A binder for this site faces a mixed chemical problem: a helical surface where leucine, valine and methionine side chains lie among lysines, an arginine and an aspartate. Covering the greasy parts means working right beside charges that prefer to stay in water. The target is an Hpt domain-containing protein from Eubacteriales incertae sedis, and the binder is a 67-residue minibinder. Nothing here has been made or assayed; all structures and binding effects are computed.

Target sequence: MEMKTALALGKAGVDTEAALRRLGGNTMLYEKVLIKFLDDQSFSEIGPALEQDDFETALKAAHTLKGVSANLGMNRLADACARIVSQIRAEKTEEAKTAYPELADAYNAVCAVLADEKADE

Starting binder: SSSSSFDRREIISLIQLVEEFRKSVEKNDDGDDDDDDVDDNRAFISLLERLLEEMIREYEREKRAAA

Backbone model:
Amino acid sequence: MEMKTALALGKAGVDTEAALRRLGGNTMLYEKVLIKFLDDQSFSEIGPALEQDDFETALKAAHTLKGVSANLGMNRLADACARIVSQIRAEKTEEAKTAYPELADAYNAVCAVLADEKADE
Amino acid sequence: SSSSSFDRREIISLIQLVEEFRKSVEKNDDGDDDDDDVDDNRAFISLLERLLEEMIREYEREKRAAA
């Protein structure tokens, strides 16, 4: 992984060193999993589910995204997902809707870096 | 090409990683009662398994095309 990519991910709230350690230091594998993350559907399901008051779907999607993002070191995104999961479980569903923009911002920050890296290759 | 036939090592590395994560889930699931950590790892294993399926499919496609 190039130094500039690791720095950009860090600015997006990604702890790449912790994630690499979980992956046994396999940088090439980590990069492949990061690109595969762009194909994950969990994020795209959260917003529409919240708008439709489908909190079962929103909870499942946010919890899946939390698990994936946490293991990839995407700490800002994982924290935003955990907040929405906690709020839905506590039946604070209007607070979950209010918290959604931060989740989207964290997701977009990571994906902007990853999309830029994909285009450079 | 020769580069596609050596993607086999990457597939093996991912298989080994998935197995390590599954063992970690089984270990924590037995003694912990922390559902969130177990579920987090299961979600990540699912992503890794989807990546593994894609890599195997592409490896086999390239191998058929080379034959």

In the starting model, the binder's first helix lays L14, L17 and F21 against target L29, L23 and R22. Its second helix brings F44, L47, L48 and L51 to the area around target V33 and V68, with charged residues at either end. Substitutions always refer to the binder. Each mutant is built on the current lead and compared with it, beginning with this design.

With L17→K/A43→L/F44→L, the binder's predicted hold on the target loosens sharply. No reliable pose emerges, so I can only reason from the old contacts. Binder L17 covers target L23 and L29, an awkward place for a charge, and leucine at 44 probably cannot span target L23, V33, N71 and L72 as the ring does.

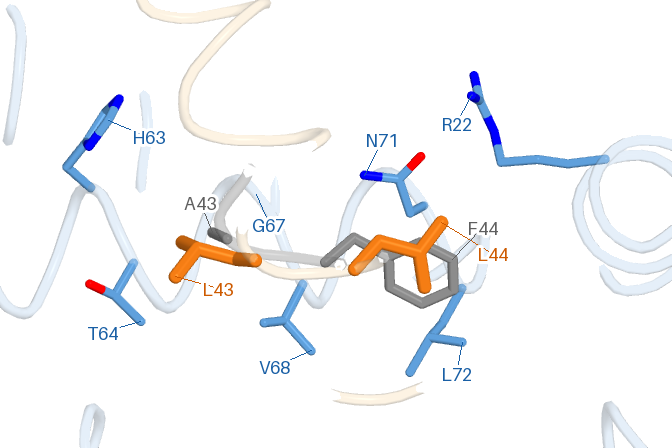
F44→L and A43→L near target T64, V68, N71 and L72, with old side chains gray, new ones orange and target residues blue, as in all the close-ups. The close-ups each come from a single predicted structure, whose polar contacts are dashed; only those that persist from model to model count as bonds in the text.

I'd call F21→L/R50→G/L51→D a heavy loser for predicted binding. The model cannot place this mutant with confidence. Aspartate replaces a leucine that lies against target K32, V33 and K36, and could be costly to shield from water. Glycine removes the salt bridge to target D40 and may weaken the helix, while the ring against target R22 also goes.

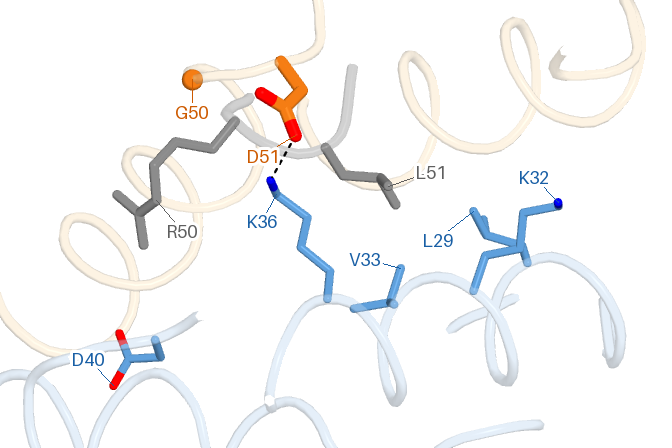
L51→D and R50→G beside target K32, V33, K36 and D40.

If F21→Y/L47→K/L48→A/L51→F were made, binding would probably be badly compromised, according to the model. There is no trustworthy complex to inspect. Three leucines facing target V33, K36 and V68 change together, and I suspect that a lysine next to target K36 adds repulsion to the lost packing.

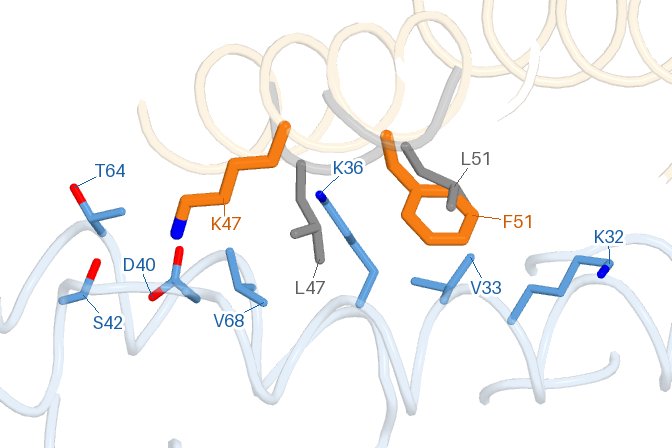
L47→K and L51→F, laid onto the earlier design's pose, near target V33, K36 and V68.

Should the binder carry L17→Y/D40→V/F44→S, its affinity is predicted to fall steeply. The docking becomes uncertain. Serine offers little to the nonpolar patch that binder F44 covers, and valine cannot keep binder D40's salt bridge to target K66. Tyrosine may also be too bulky against target L23 and L29.

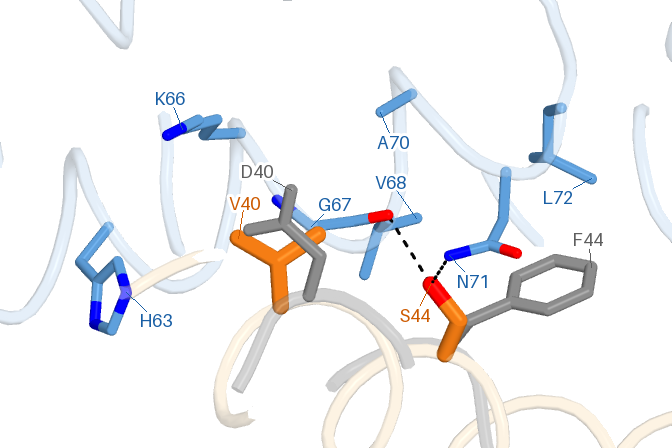
F44→S and D40→V near target K66, G67, N71 and L72.

With L14→W/D40→S/A43→S/L51→K, the modelled grip becomes far weaker. No arrangement is convincing. Lysine at 51 would sit among target K32, V33 and K36, plausibly a poor fit in both charge and polarity. Tryptophan might crowd target L29, and the two serines change the contacts at target K66 and T64.

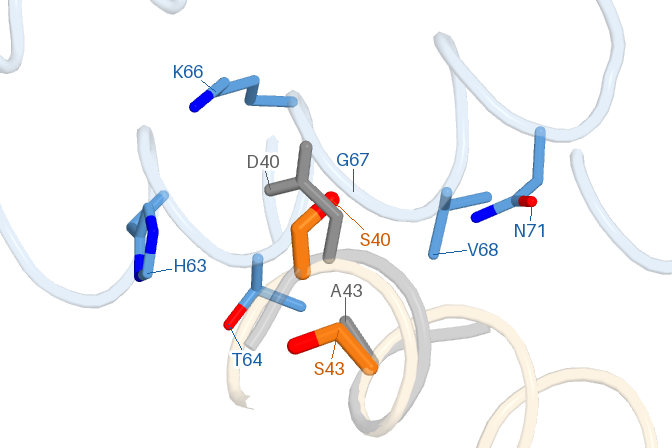
D40→S and A43→S, laid onto the earlier design's pose, beside target T64, K66 and G67.

I'd count D36→H/A43→Q/L47→M a loser for predicted binding, by a plain margin. Glutamine extends alanine's contact with target T64 to H63 and G67, and hydrogen-bonds to T64. Methionine keeps target K36 and V68 while adding V33 and F37. However, histidine gives up aspartate's salt bridges to target K66 and R89 and only grazes K66. That loss may outweigh the wider packing, though the three effects cannot be separated.

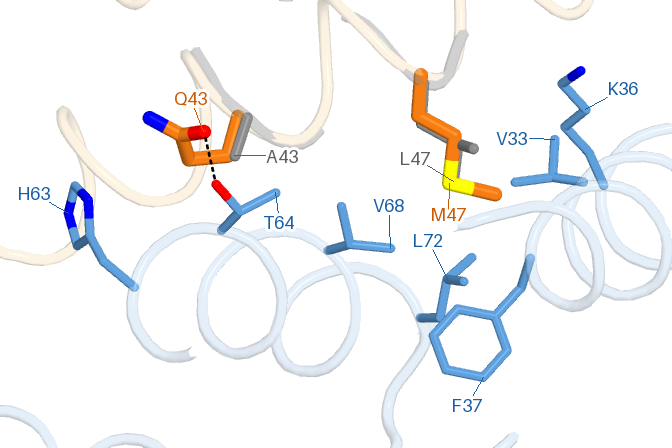
L47→M and A43→Q among target V33, K36, F37, H63, T64 and V68.

If S2→P/F6→Q/D40→N/A43→E were made, the model suggests binding would be improved. Glutamate at 43 hydrogen-bonds to target H63 and T64 and lies against G67, where alanine only meets T64. Its carboxylate seems well suited to the imidazole and hydroxyl there. Asparagine at 40 drops the salt bridge to target K66 but keeps the G67 contact and the backbone hydrogen bond to N71. Binder Q6 now reaches target M28, P2 stays clear of the interface, and binder D36 loses its pairing with target R89. E43 is an attractive explanation, but it is not isolated. All four substitutions carry forward as the current lead.

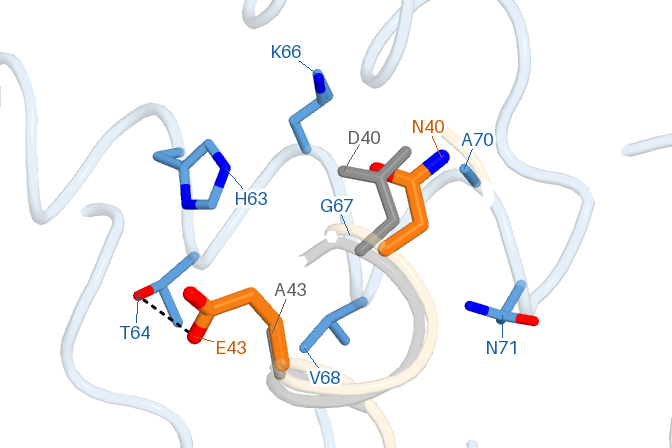
D40→N and A43→E beside target H63, T64, G67 and N71.

Should the binder take on Q6→K/L17→Q/N40→M/L51→F, its computed affinity drops a long way. The prediction settles on no dependable pose. Glutamine puts a polar amide against target L23 and L29, and phenylalanine may be too broad for the space beside target V33. The residues meeting target M28 and G67 change too, so the cause stays open.

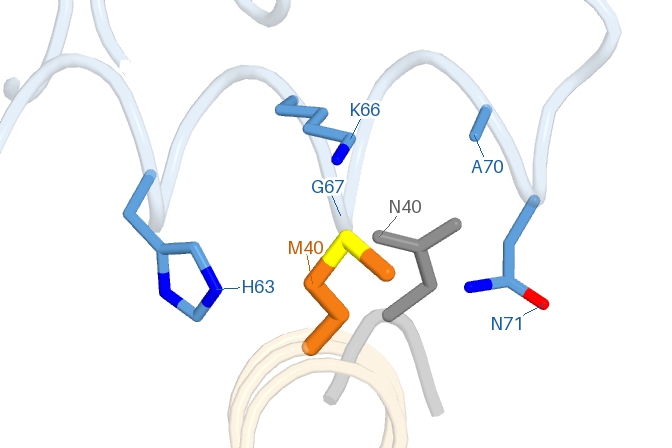
N40→M near target K66, G67 and N71.

With E43→A/L48→R/R50→M, the expected hold slackens greatly, and the binder's placement is doubtful. Alanine cannot make glutamate's hydrogen bonds to target H63 and T64, nor methionine the salt bridge to target D40. Since the starting design docks with alanine at 43, I look harder at the arginine brought against nonpolar target V33.

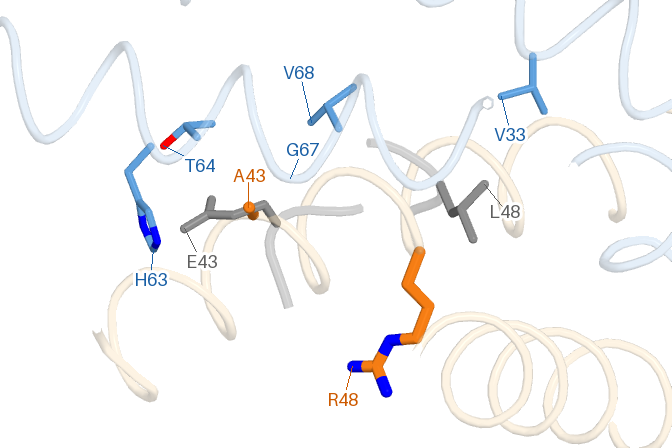
E43→A and L48→R near target V33, H63 and T64.

I'd call D39→S/E43→K/L47→Y/L48→V a severe loser in the binding prediction. It yields no credible complex. Lysine reverses the charge facing target H63 and T64, while serine alters another contact with H63. Tyrosine brings a hydroxyl toward target V68, and the shorter valine may fall short of target V33.

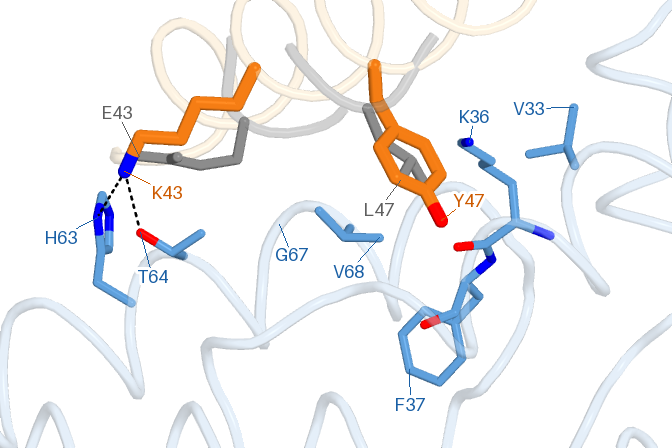
L47→Y and E43→K near target K36, H63, T64 and V68.

If E10→L/L17→V/N41→L were made, binding would likely be improved, going by the computation. In the current lead, binder E10 only brushes target M28. Leucine there settles against target M28, L29 and the side chain of K32, plausibly burying more hydrocarbon. Valine at 17 keeps target L23 but lets go of L29, and position 41 hardly meets target N71 either before or after. Binder F21 and E54 also gain packing against target R22 and K36, although binder R50 comes close to the like-charged K36. The contacts point toward L10 without proving it. This mutant becomes the current lead, with all three substitutions kept.

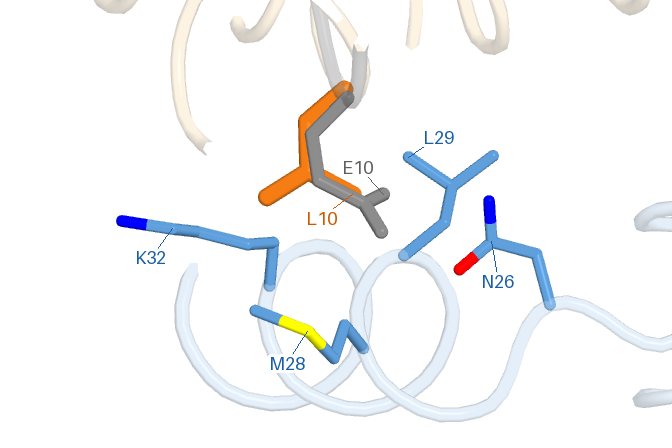
E10→L beside target N26, M28, L29 and K32.

Should the binder carry N40→L/F44→Y/L47→F/R50→K, its predicted affinity holds about steady. Leucine at 40 adds target H63 and K66 and retains the backbone hydrogen bond to N71. Tyrosine keeps target N71 and L72 but leaves L23 and V33, while the new ring at 47 picks up V33, F37 and L72. Lysine loses the salt bridge to target D40. Gains and losses seem to cancel, and the current lead stays.

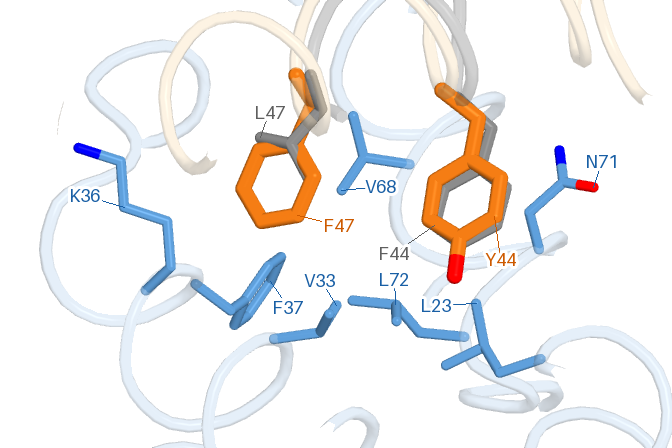
F44→Y and L47→F among target L23, V33, F37, V68, N71 and L72.

With L41→R/L48→Y/R50→Y, the hold is predicted to loosen drastically. The model finds no pose it can stand behind. Tyrosine at 48 may overfill leucine's place against target V33. The other tyrosine removes the salt bridge to target D40, but the previous mutant tolerates that loss, so it is unlikely to be the whole story.

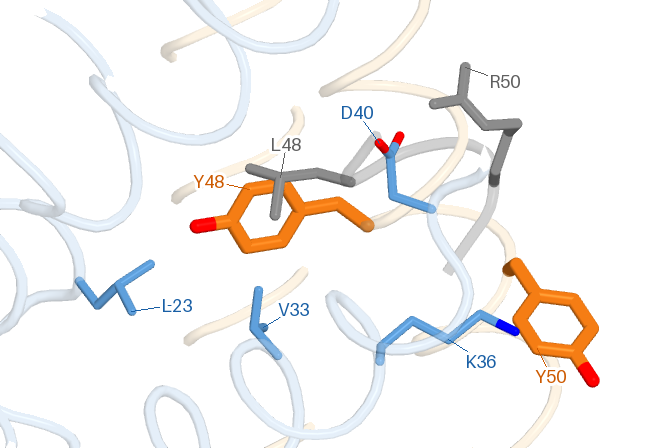
L48→Y and R50→Y near target L23, V33, K36 and D40.

I'd rate L14→F/D32→G/L47→F a plain loser for modelled binding. Phenylalanine at 14 meets target L29 just as leucine does, and the one at 47 adds target V33 and F37. Glycine sits in the binder's loop, away from the target. Binder Q6 loses target M28, but binder V17 and F21 gain contacts, so the contacts do not readily explain the decline.

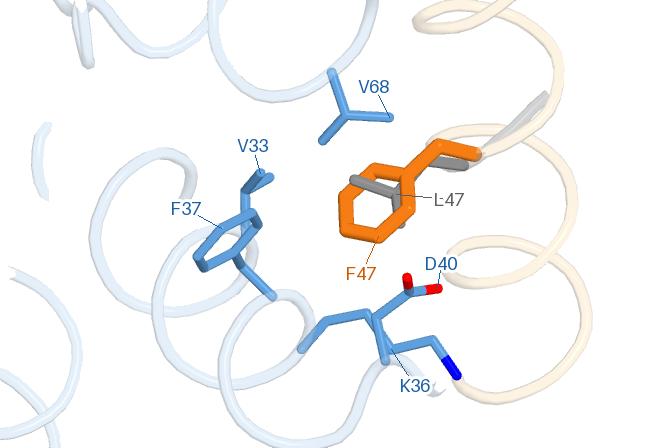
L47→F among target V33, K36, F37, D40 and V68.

If K23→R/D29→S/L47→F were made, predicted binding would be essentially untouched. Binder positions 23 and 29 make no lasting contact before or after. Phenylalanine keeps target K36, D40 and V68 and adds F37, so the ring appears tolerated without being an advantage. That shifts suspicion for the previous mutant toward L14→F or D32→G. The current lead is retained.

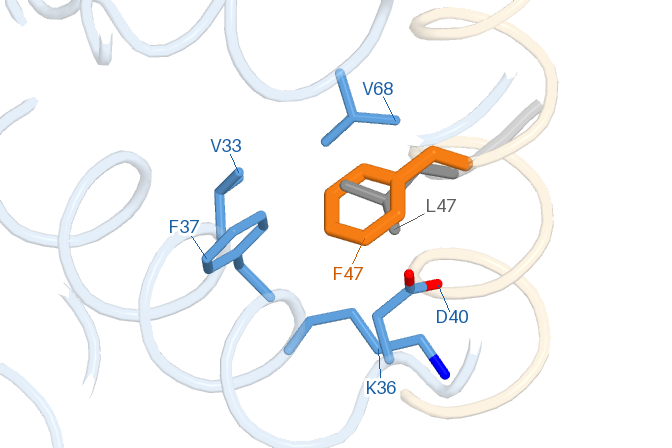
L47→F beside target K36, F37, D40 and V68.

Should the binder carry V17→Y/F44→Y/L48→V/E54→Y, its expected affinity falls sharply. Its position on the target becomes unreliable. Tyrosine at 44 is tolerated earlier, albeit alongside F47, so other candidates deserve attention: extra bulk against target L23, a shorter reach to target V33, and the lost salt bridge to target K36.

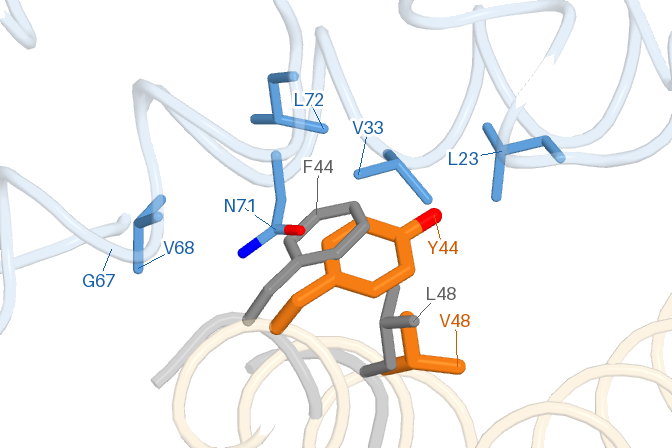
F44→Y and L48→V near target L23, V33, N71 and L72.

With L10→H/F44→L/L47→M/L48→A, the computed hold is much looser, and no well-defined complex results. Smaller side chains at 44 and 48 probably leave gaps over target V33 and its neighbours. Histidine also makes the contact with target M28 and L29 more polar.

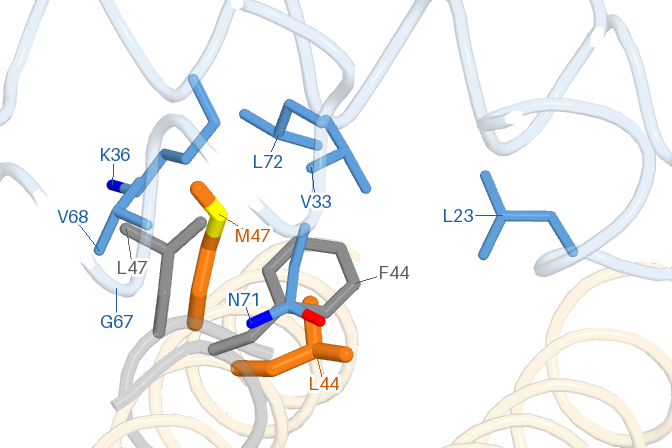
F44→L and L47→M near target L23, V33, K36, V68 and L72.

The best design overall is the current lead, carrying S2→P/F6→Q/E10→L/L17→V/D40→N/N41→L/A43→E. It is predicted to bind far better than the starting design, with a confidently modelled interface.

Final binder: SPSSSQDRRLIISLIQVVEEFRKSVEKNDDGDDDDDDVDNLREFISLLERLLEEMIREYEREKRAAA

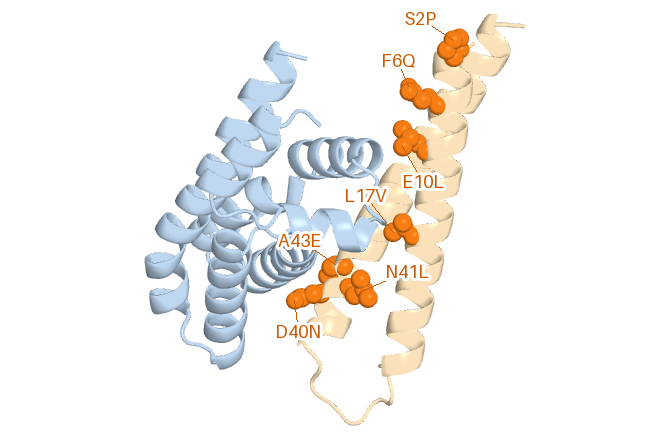
The whole final complex, with the target pale blue, the binder pale orange and side chains that differ from the start as orange spheres.

For this target, the predictions favor a nonpolar centre with matched polar edges, though every position-specific preference is inferred from combined substitutions. Binder F44 carries the centre, spanning target L23, V33, N71 and L72, with L47, L48 and L51 alongside over V68, V33 and the lysine side chains. Position 44 appears to need an aromatic ring, 47 accepts leucine or phenylalanine, and every mutant that replaces leucine at 48 or 51 fares far worse. On the first helix, the favored residues are aliphatic: leucines at 10 and 14 against target M28 and L29, and valine or leucine at 17 against L23. Binder F21 rests on target R22.

At the edges, the predictions favor glutamate at 43 for target H63 and T64, and a residue at 40 that fits against target G67 and keeps the backbone hydrogen bond to N71. Binder D36 and E54 supply negative charges for target K66 and K36, while R50's pairing with target D40 looks more negotiable. The things to avoid are charged or polar side chains at 17, 48 and 51, a lysine at 47, shrinking 44 or 48, and assuming that a larger side chain with more contacts will improve predicted binding.